# Fitting a minibinder to the loops of NikD

How does a small protein grip a surface that is partly greasy and partly polar? On NikD, the ATP-binding protein of a nickel import system, this site presents loops bearing valine, proline and tyrosine, with charged residues nearby. A binder has to cover the hydrocarbon while compensating any polar group it takes out of water.

The structures and binding outcomes here are all computed predictions, with nothing measured at the bench.

The target sequence is: MIDPLLSVRDLHVQFRTDEGVVRAVDGISFDVAPGETVCVVGESGSGKTVACESITKLIPMPPGEIAGGEVVFDGEDLTDATEKQLQSIRGDRIAHIFQDPQGALNPVYPVGAQIVEAVRLHSDVSKEAARDRAIDLLDRVGIPEATNRVDDYPHEFSGGMKQRVVIAMALAADPDLLIADEPTTALDVTIQSQILSLLRDLQAEFGMSIIFVTHNLGVVAEIADRVVVMYAGKVMETGSVHDVFERPSHPYTKALLECLPGVGHSMEPIGGTLPDLTAPPEGCRFNPRCPYATDDCRSGDHPELLEAAPDHRAACVYYGPGYDASVIRGESDSEARATDGGHSGSDATGGDAR

The starting binder, 91 residues long, is: MAYERLSEEQQRAAADFHRANPDRLEYPGDLDAENLRDLDIDDLARYLIYLGLATGEPVTVRRGNREVTFDPENGSPEEFVRDLADLLRRR

Each mutant is compared with the reference, meaning the best design so far.

## Along the target's loops

Binder Leu51, in helix 2, rests against target Val108 and Tyr109. Does L51Y leave binding unchanged? No, predicted binding goes down, and leucine stays. The mutant has no reliable placement on the target, but a rigid aromatic ring may be too bulky here.

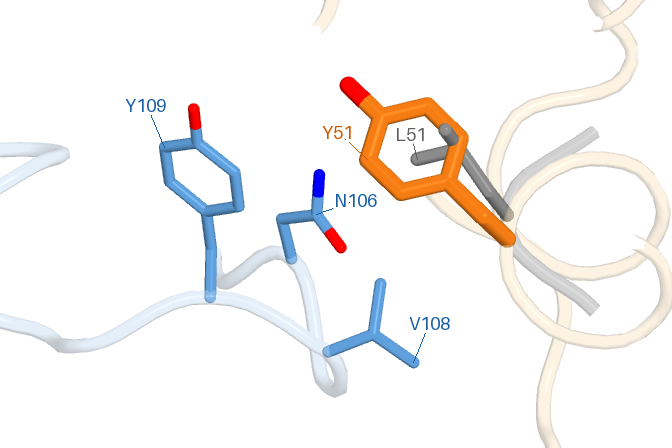
L51Y beside target Asn106, Val108 and Tyr109, with the old side chain gray, the new one orange and target residues blue. These views use one predicted model apiece and draw its polar contacts as dashes; the discussion ignores those that don't recur across predictions.

Binder Arg19, in helix 1, lies against target Tyr153, shares a backbone hydrogen bond with it and forms a salt bridge to Glu156. Binder Leu25, in a loop, grazes target Tyr109. Does R19H with L25A retain, exceed or fall short of the reference's binding? It is predicted to fall far short, and neither change is kept. No dependable complex emerges. Shorter, mostly neutral histidine would probably lose the salt bridge, though L25A may share the blame.

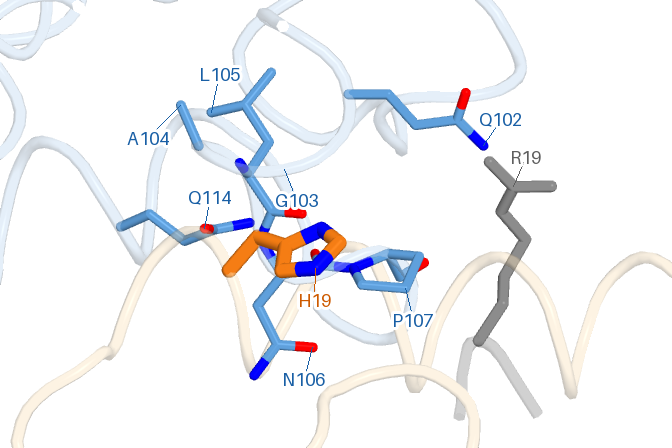
R19H laid onto the earlier design's pose, with target Gln102 through Pro107 and Gln114.

Binder Gln11, in helix 1, sits against target Pro107, while binder loop residue Pro28 brushes target Glu117. Does a mutant with Q11F and P28H bind less or more avidly? Far less avidly, by prediction, so the reference stands. Its position is uncertain. Phenylalanine might crowd the target, or losing proline might loosen the binder's loop.

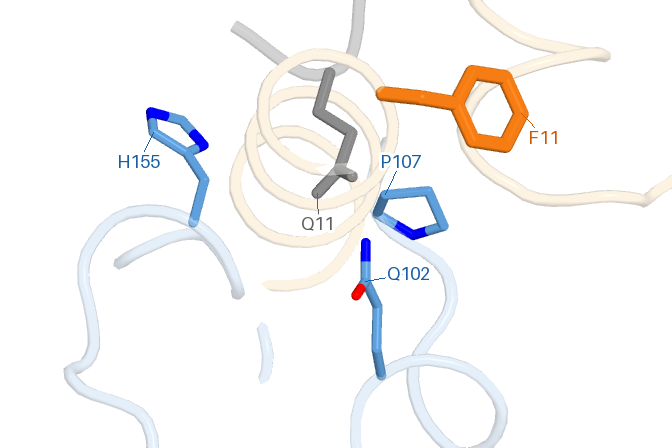
Q11F overlaid on the earlier design's pose, near target Gln102, Pro107 and His155.

Binder Ala14, also in helix 1, meets target Val108. Would A14L be a gain or a loss? A large predicted loss, so alanine remains. The binder no longer docks convincingly, suggesting that a space suited to a methyl group cannot take leucine.

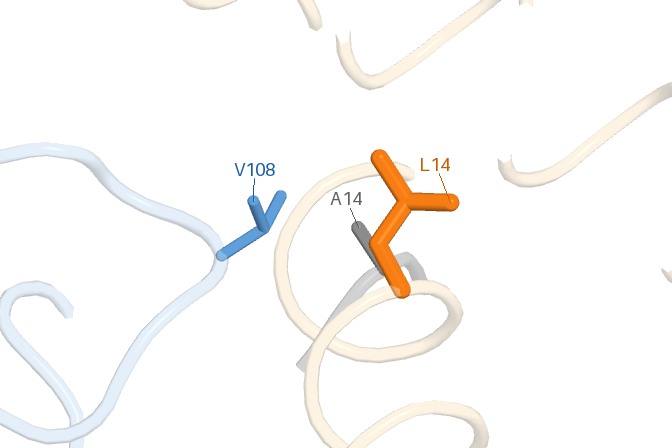
A14L next to target Val108.

## Around the target's tyrosines

Binder Tyr47, in helix 2, touches target Val108, while Tyr3, in the binder's opening loop, has no lasting contact. Do Y3Q and Y47F leave binding unchanged? No, predicted binding goes up, and this mutant becomes the reference. Phe47 lies against both Val108 and Tyr109 of the target, while Gln3 makes no consistent contact. Shedding the hydroxyl may let the ring settle onto this greasy patch, although the two changes are not tested separately.

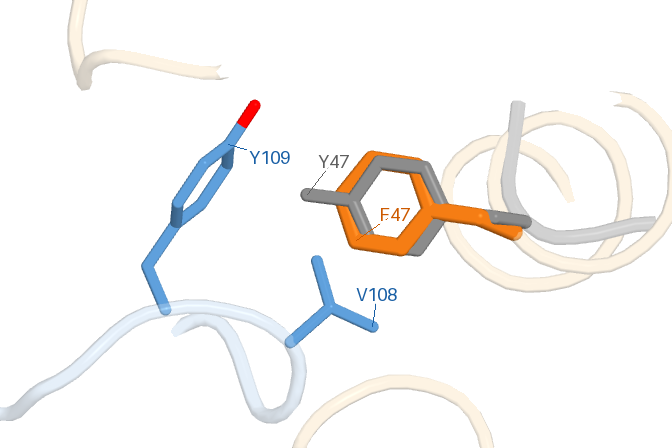
Y47F with target Val108 and Tyr109.

Binder Ala15, in helix 1, contacts target Tyr153, and binder loop residue Leu31 has no regular partner. Does A15S with L31F match, exceed or fall short of the reference? Its computed binding exceeds it, and both changes carry forward. Ser15 nestles against target Tyr153 and His155, gaining a backbone hydrogen bond with the former and a hydrogen bond to the latter. Phe31 just reaches target Tyr109. A small hydroxyl plausibly suits these polar rings, but either change could contribute.

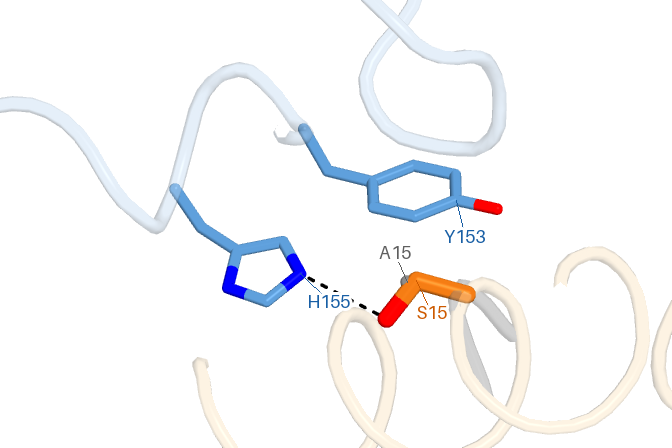
A15S with target Tyr153 and His155.

Binder Arg12, in helix 1, leans on target His155, and binder Phe31 skims target Tyr109. Is binding less or more avid with R12P and F31V? The prediction is far less avid, and both are dropped. There is no trustworthy complex to inspect. Proline lacks the backbone hydrogen that a helix uses for bonding, so it may distort helix 1, while valine's share is unknown.

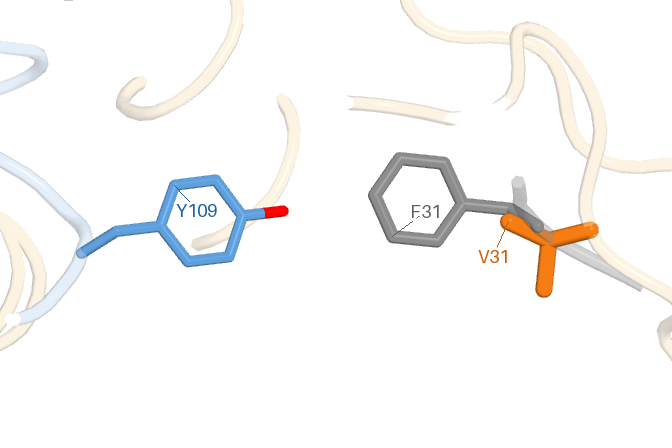
F31V laid onto the earlier design's pose, beside target Tyr109.

Binder loop residue Tyr27 spreads across target Tyr109, Ala113, Gln114 and Glu117, with binder Phe31 at the edge of Tyr109. Would Y27M with F31H be a gain or a loss? A predicted loss, leaving the reference in place. Met27 keeps the other contacts but loses Glu117, and His31 has no stable hold on the target. Flexible methionine may cover this surface less well than a broad ring, though F31H could also matter.

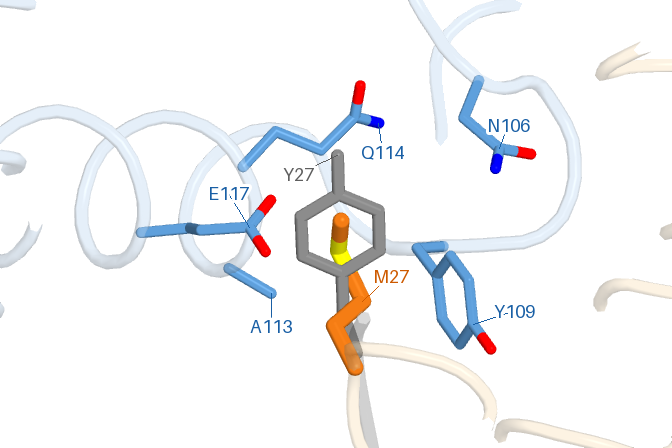
Y27M among target Asn106, Tyr109, Ala113, Gln114 and Glu117.

## Where helix 2 meets the target

Binder Gln3 lightly touches target Gly103 in the current reference, and binder Leu51 still covers target Val108 and Tyr109. Do Q3E and L51P leave binding as it is? No, predicted binding drops steeply, and neither is retained. The mutant cannot be placed with confidence. Proline probably disrupts helix 2, but an effect of the added charge cannot be excluded.

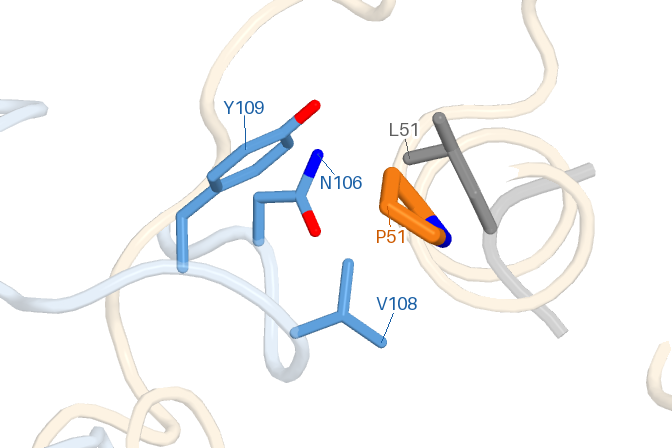
L51P overlaid on the earlier design's pose, with target Asn106, Val108 and Tyr109.

That leaves binder Leu51 against target Val108 and Tyr109. Does L51E retain, exceed or fall short of the reference's binding? It is predicted to exceed it, and becomes the reference. Glu51 keeps both contacts and adds hydrogen bonds to target Asn106 and Tyr109, although binder Arg12 loses its close contact with target His155. Glutamate's hydrocarbon stem seems to do leucine's job while its carboxylate reaches polar partners. Tyrosine can hydrogen bond too, but presumably has the wrong shape.

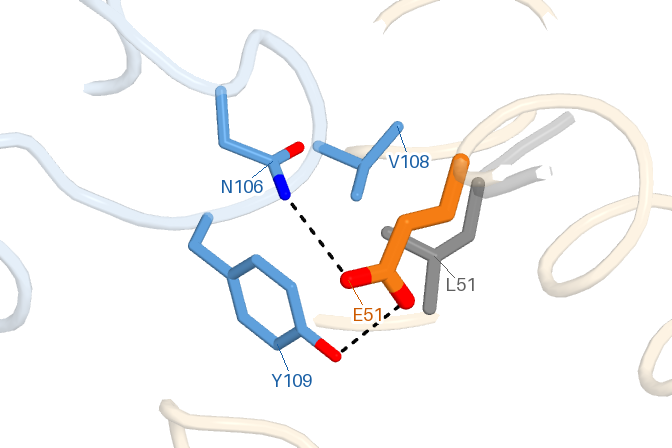
L51E with target Asn106, Val108 and Tyr109.

## Helix 1 and the loop beyond it

Binder Ser15 contacts target Tyr153 and hydrogen bonds to His155. Does the S15T mutant bind less or more avidly? About equally avidly in the prediction, so serine stays. Thr15 preserves those interactions and also touches target Val108. Its extra methyl group appears to fit, but the added contact brings no evident benefit.

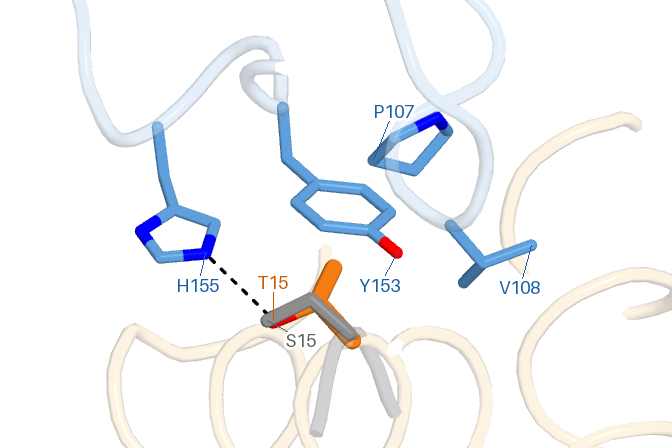
S15T among target Pro107, Val108, Tyr153 and His155.

With binder Ser15 still against target Tyr153 and His155, would S15L be a gain or a loss? A large computed loss, and the change is discarded. No clear docking arrangement remains. Leucine has no hydroxyl, but alanine docks without one, so excess bulk is the likelier cause.

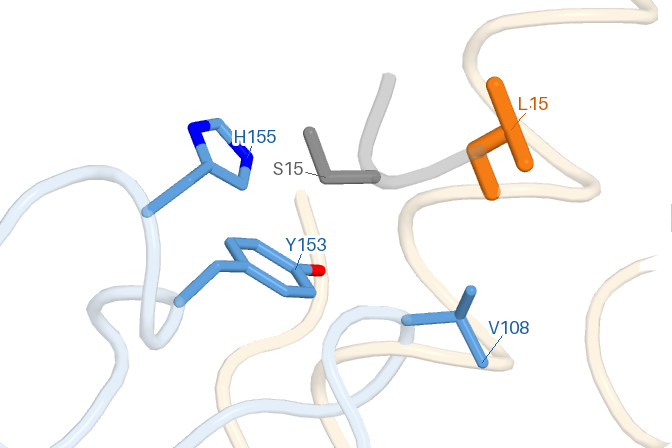
S15L laid onto the earlier design's pose, near target Val108, Tyr153 and His155.

Binder His18, in helix 1, touches target Tyr109, Pro110 and Tyr153, and hydrogen bonds to Tyr153. Binder Tyr27 spans target Tyr109, Ala113, Gln114 and Glu117. Do H18M and Y27M leave binding unchanged? No, predicted binding falls sharply, and the reference holds. This mutant has no reliable placement, whereas the earlier one carrying Y27M does. That hints at a need for histidine's ring and hydrogen bond, though the mutants also differ elsewhere.

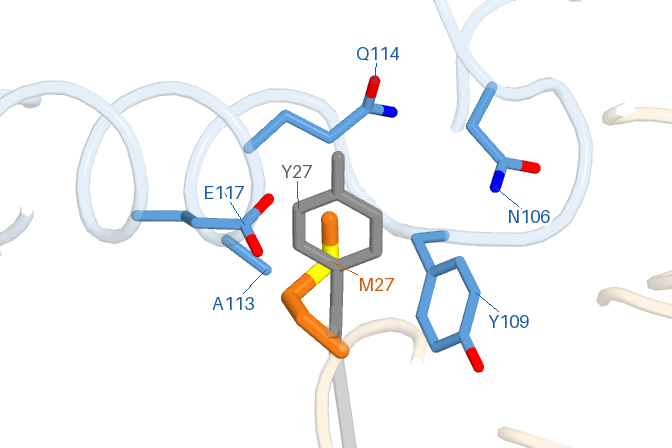
Y27M with target Asn106, Tyr109, Ala113, Gln114 and Glu117.

Binder Arg12 now only brushes target His155. Does R12T retain, exceed or fall short of the reference's binding? It is expected to roughly retain it, and arginine stays. Thr12 makes the same glancing contact, suggesting that neither length nor positive charge matters much here.

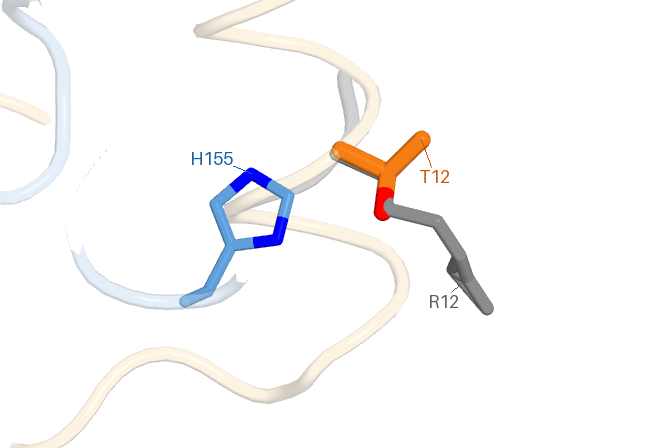
R12T beside target His155.

## The interface as a whole

The best design carries Y3Q, A15S, L31F, Y47F and L51E. Its interface is modelled with confidence, and it is predicted to bind far better than the start.

Its sequence is: MAQERLSEEQQRAASDFHRANPDRLEYPGDFDAENLRDLDIDDLARFLIYEGLATGEPVTVRRGNREVTFDPENGSPEEFVRDLADLLRRR

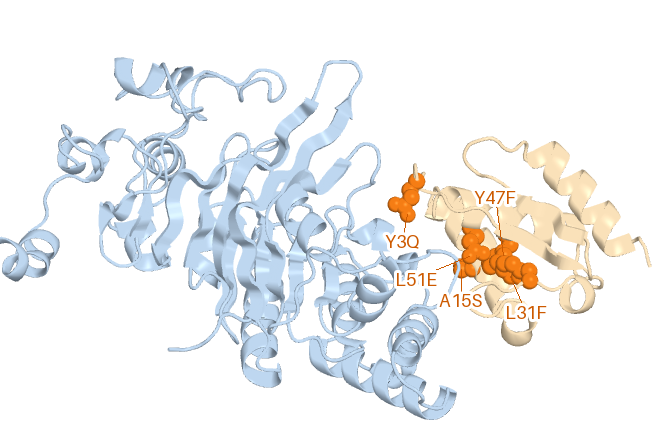
The whole final complex, with the target pale blue, the binder pale orange and side chains that differ from the start as orange spheres.

The predictions favor a binder that closely covers target Pro107, Val108 and Tyr109 while also engaging Tyr153 and His155. On binder helix 2, that means a hydrophobic ring at position 47, where phenylalanine is favored in company with Y3Q, and glutamate at 51 for both packing and hydrogen bonding. On helix 1, it means small side chains: alanine at 14 and serine or threonine at 15.

Binder Gln11, His18, Arg19 and Tyr27 look worth preserving for their packing and polar contacts, though that evidence comes from paired changes. Modelled salt bridges join binder Arg5, Arg19 and Glu26 to target Asp100, Glu156 and Lys127, respectively, while binder position 12 accepts either arginine or threonine. The predictions argue against leucine-sized bulk at binder positions 14 and 15, against tyrosine at 51 and, more tentatively, against proline within either helix.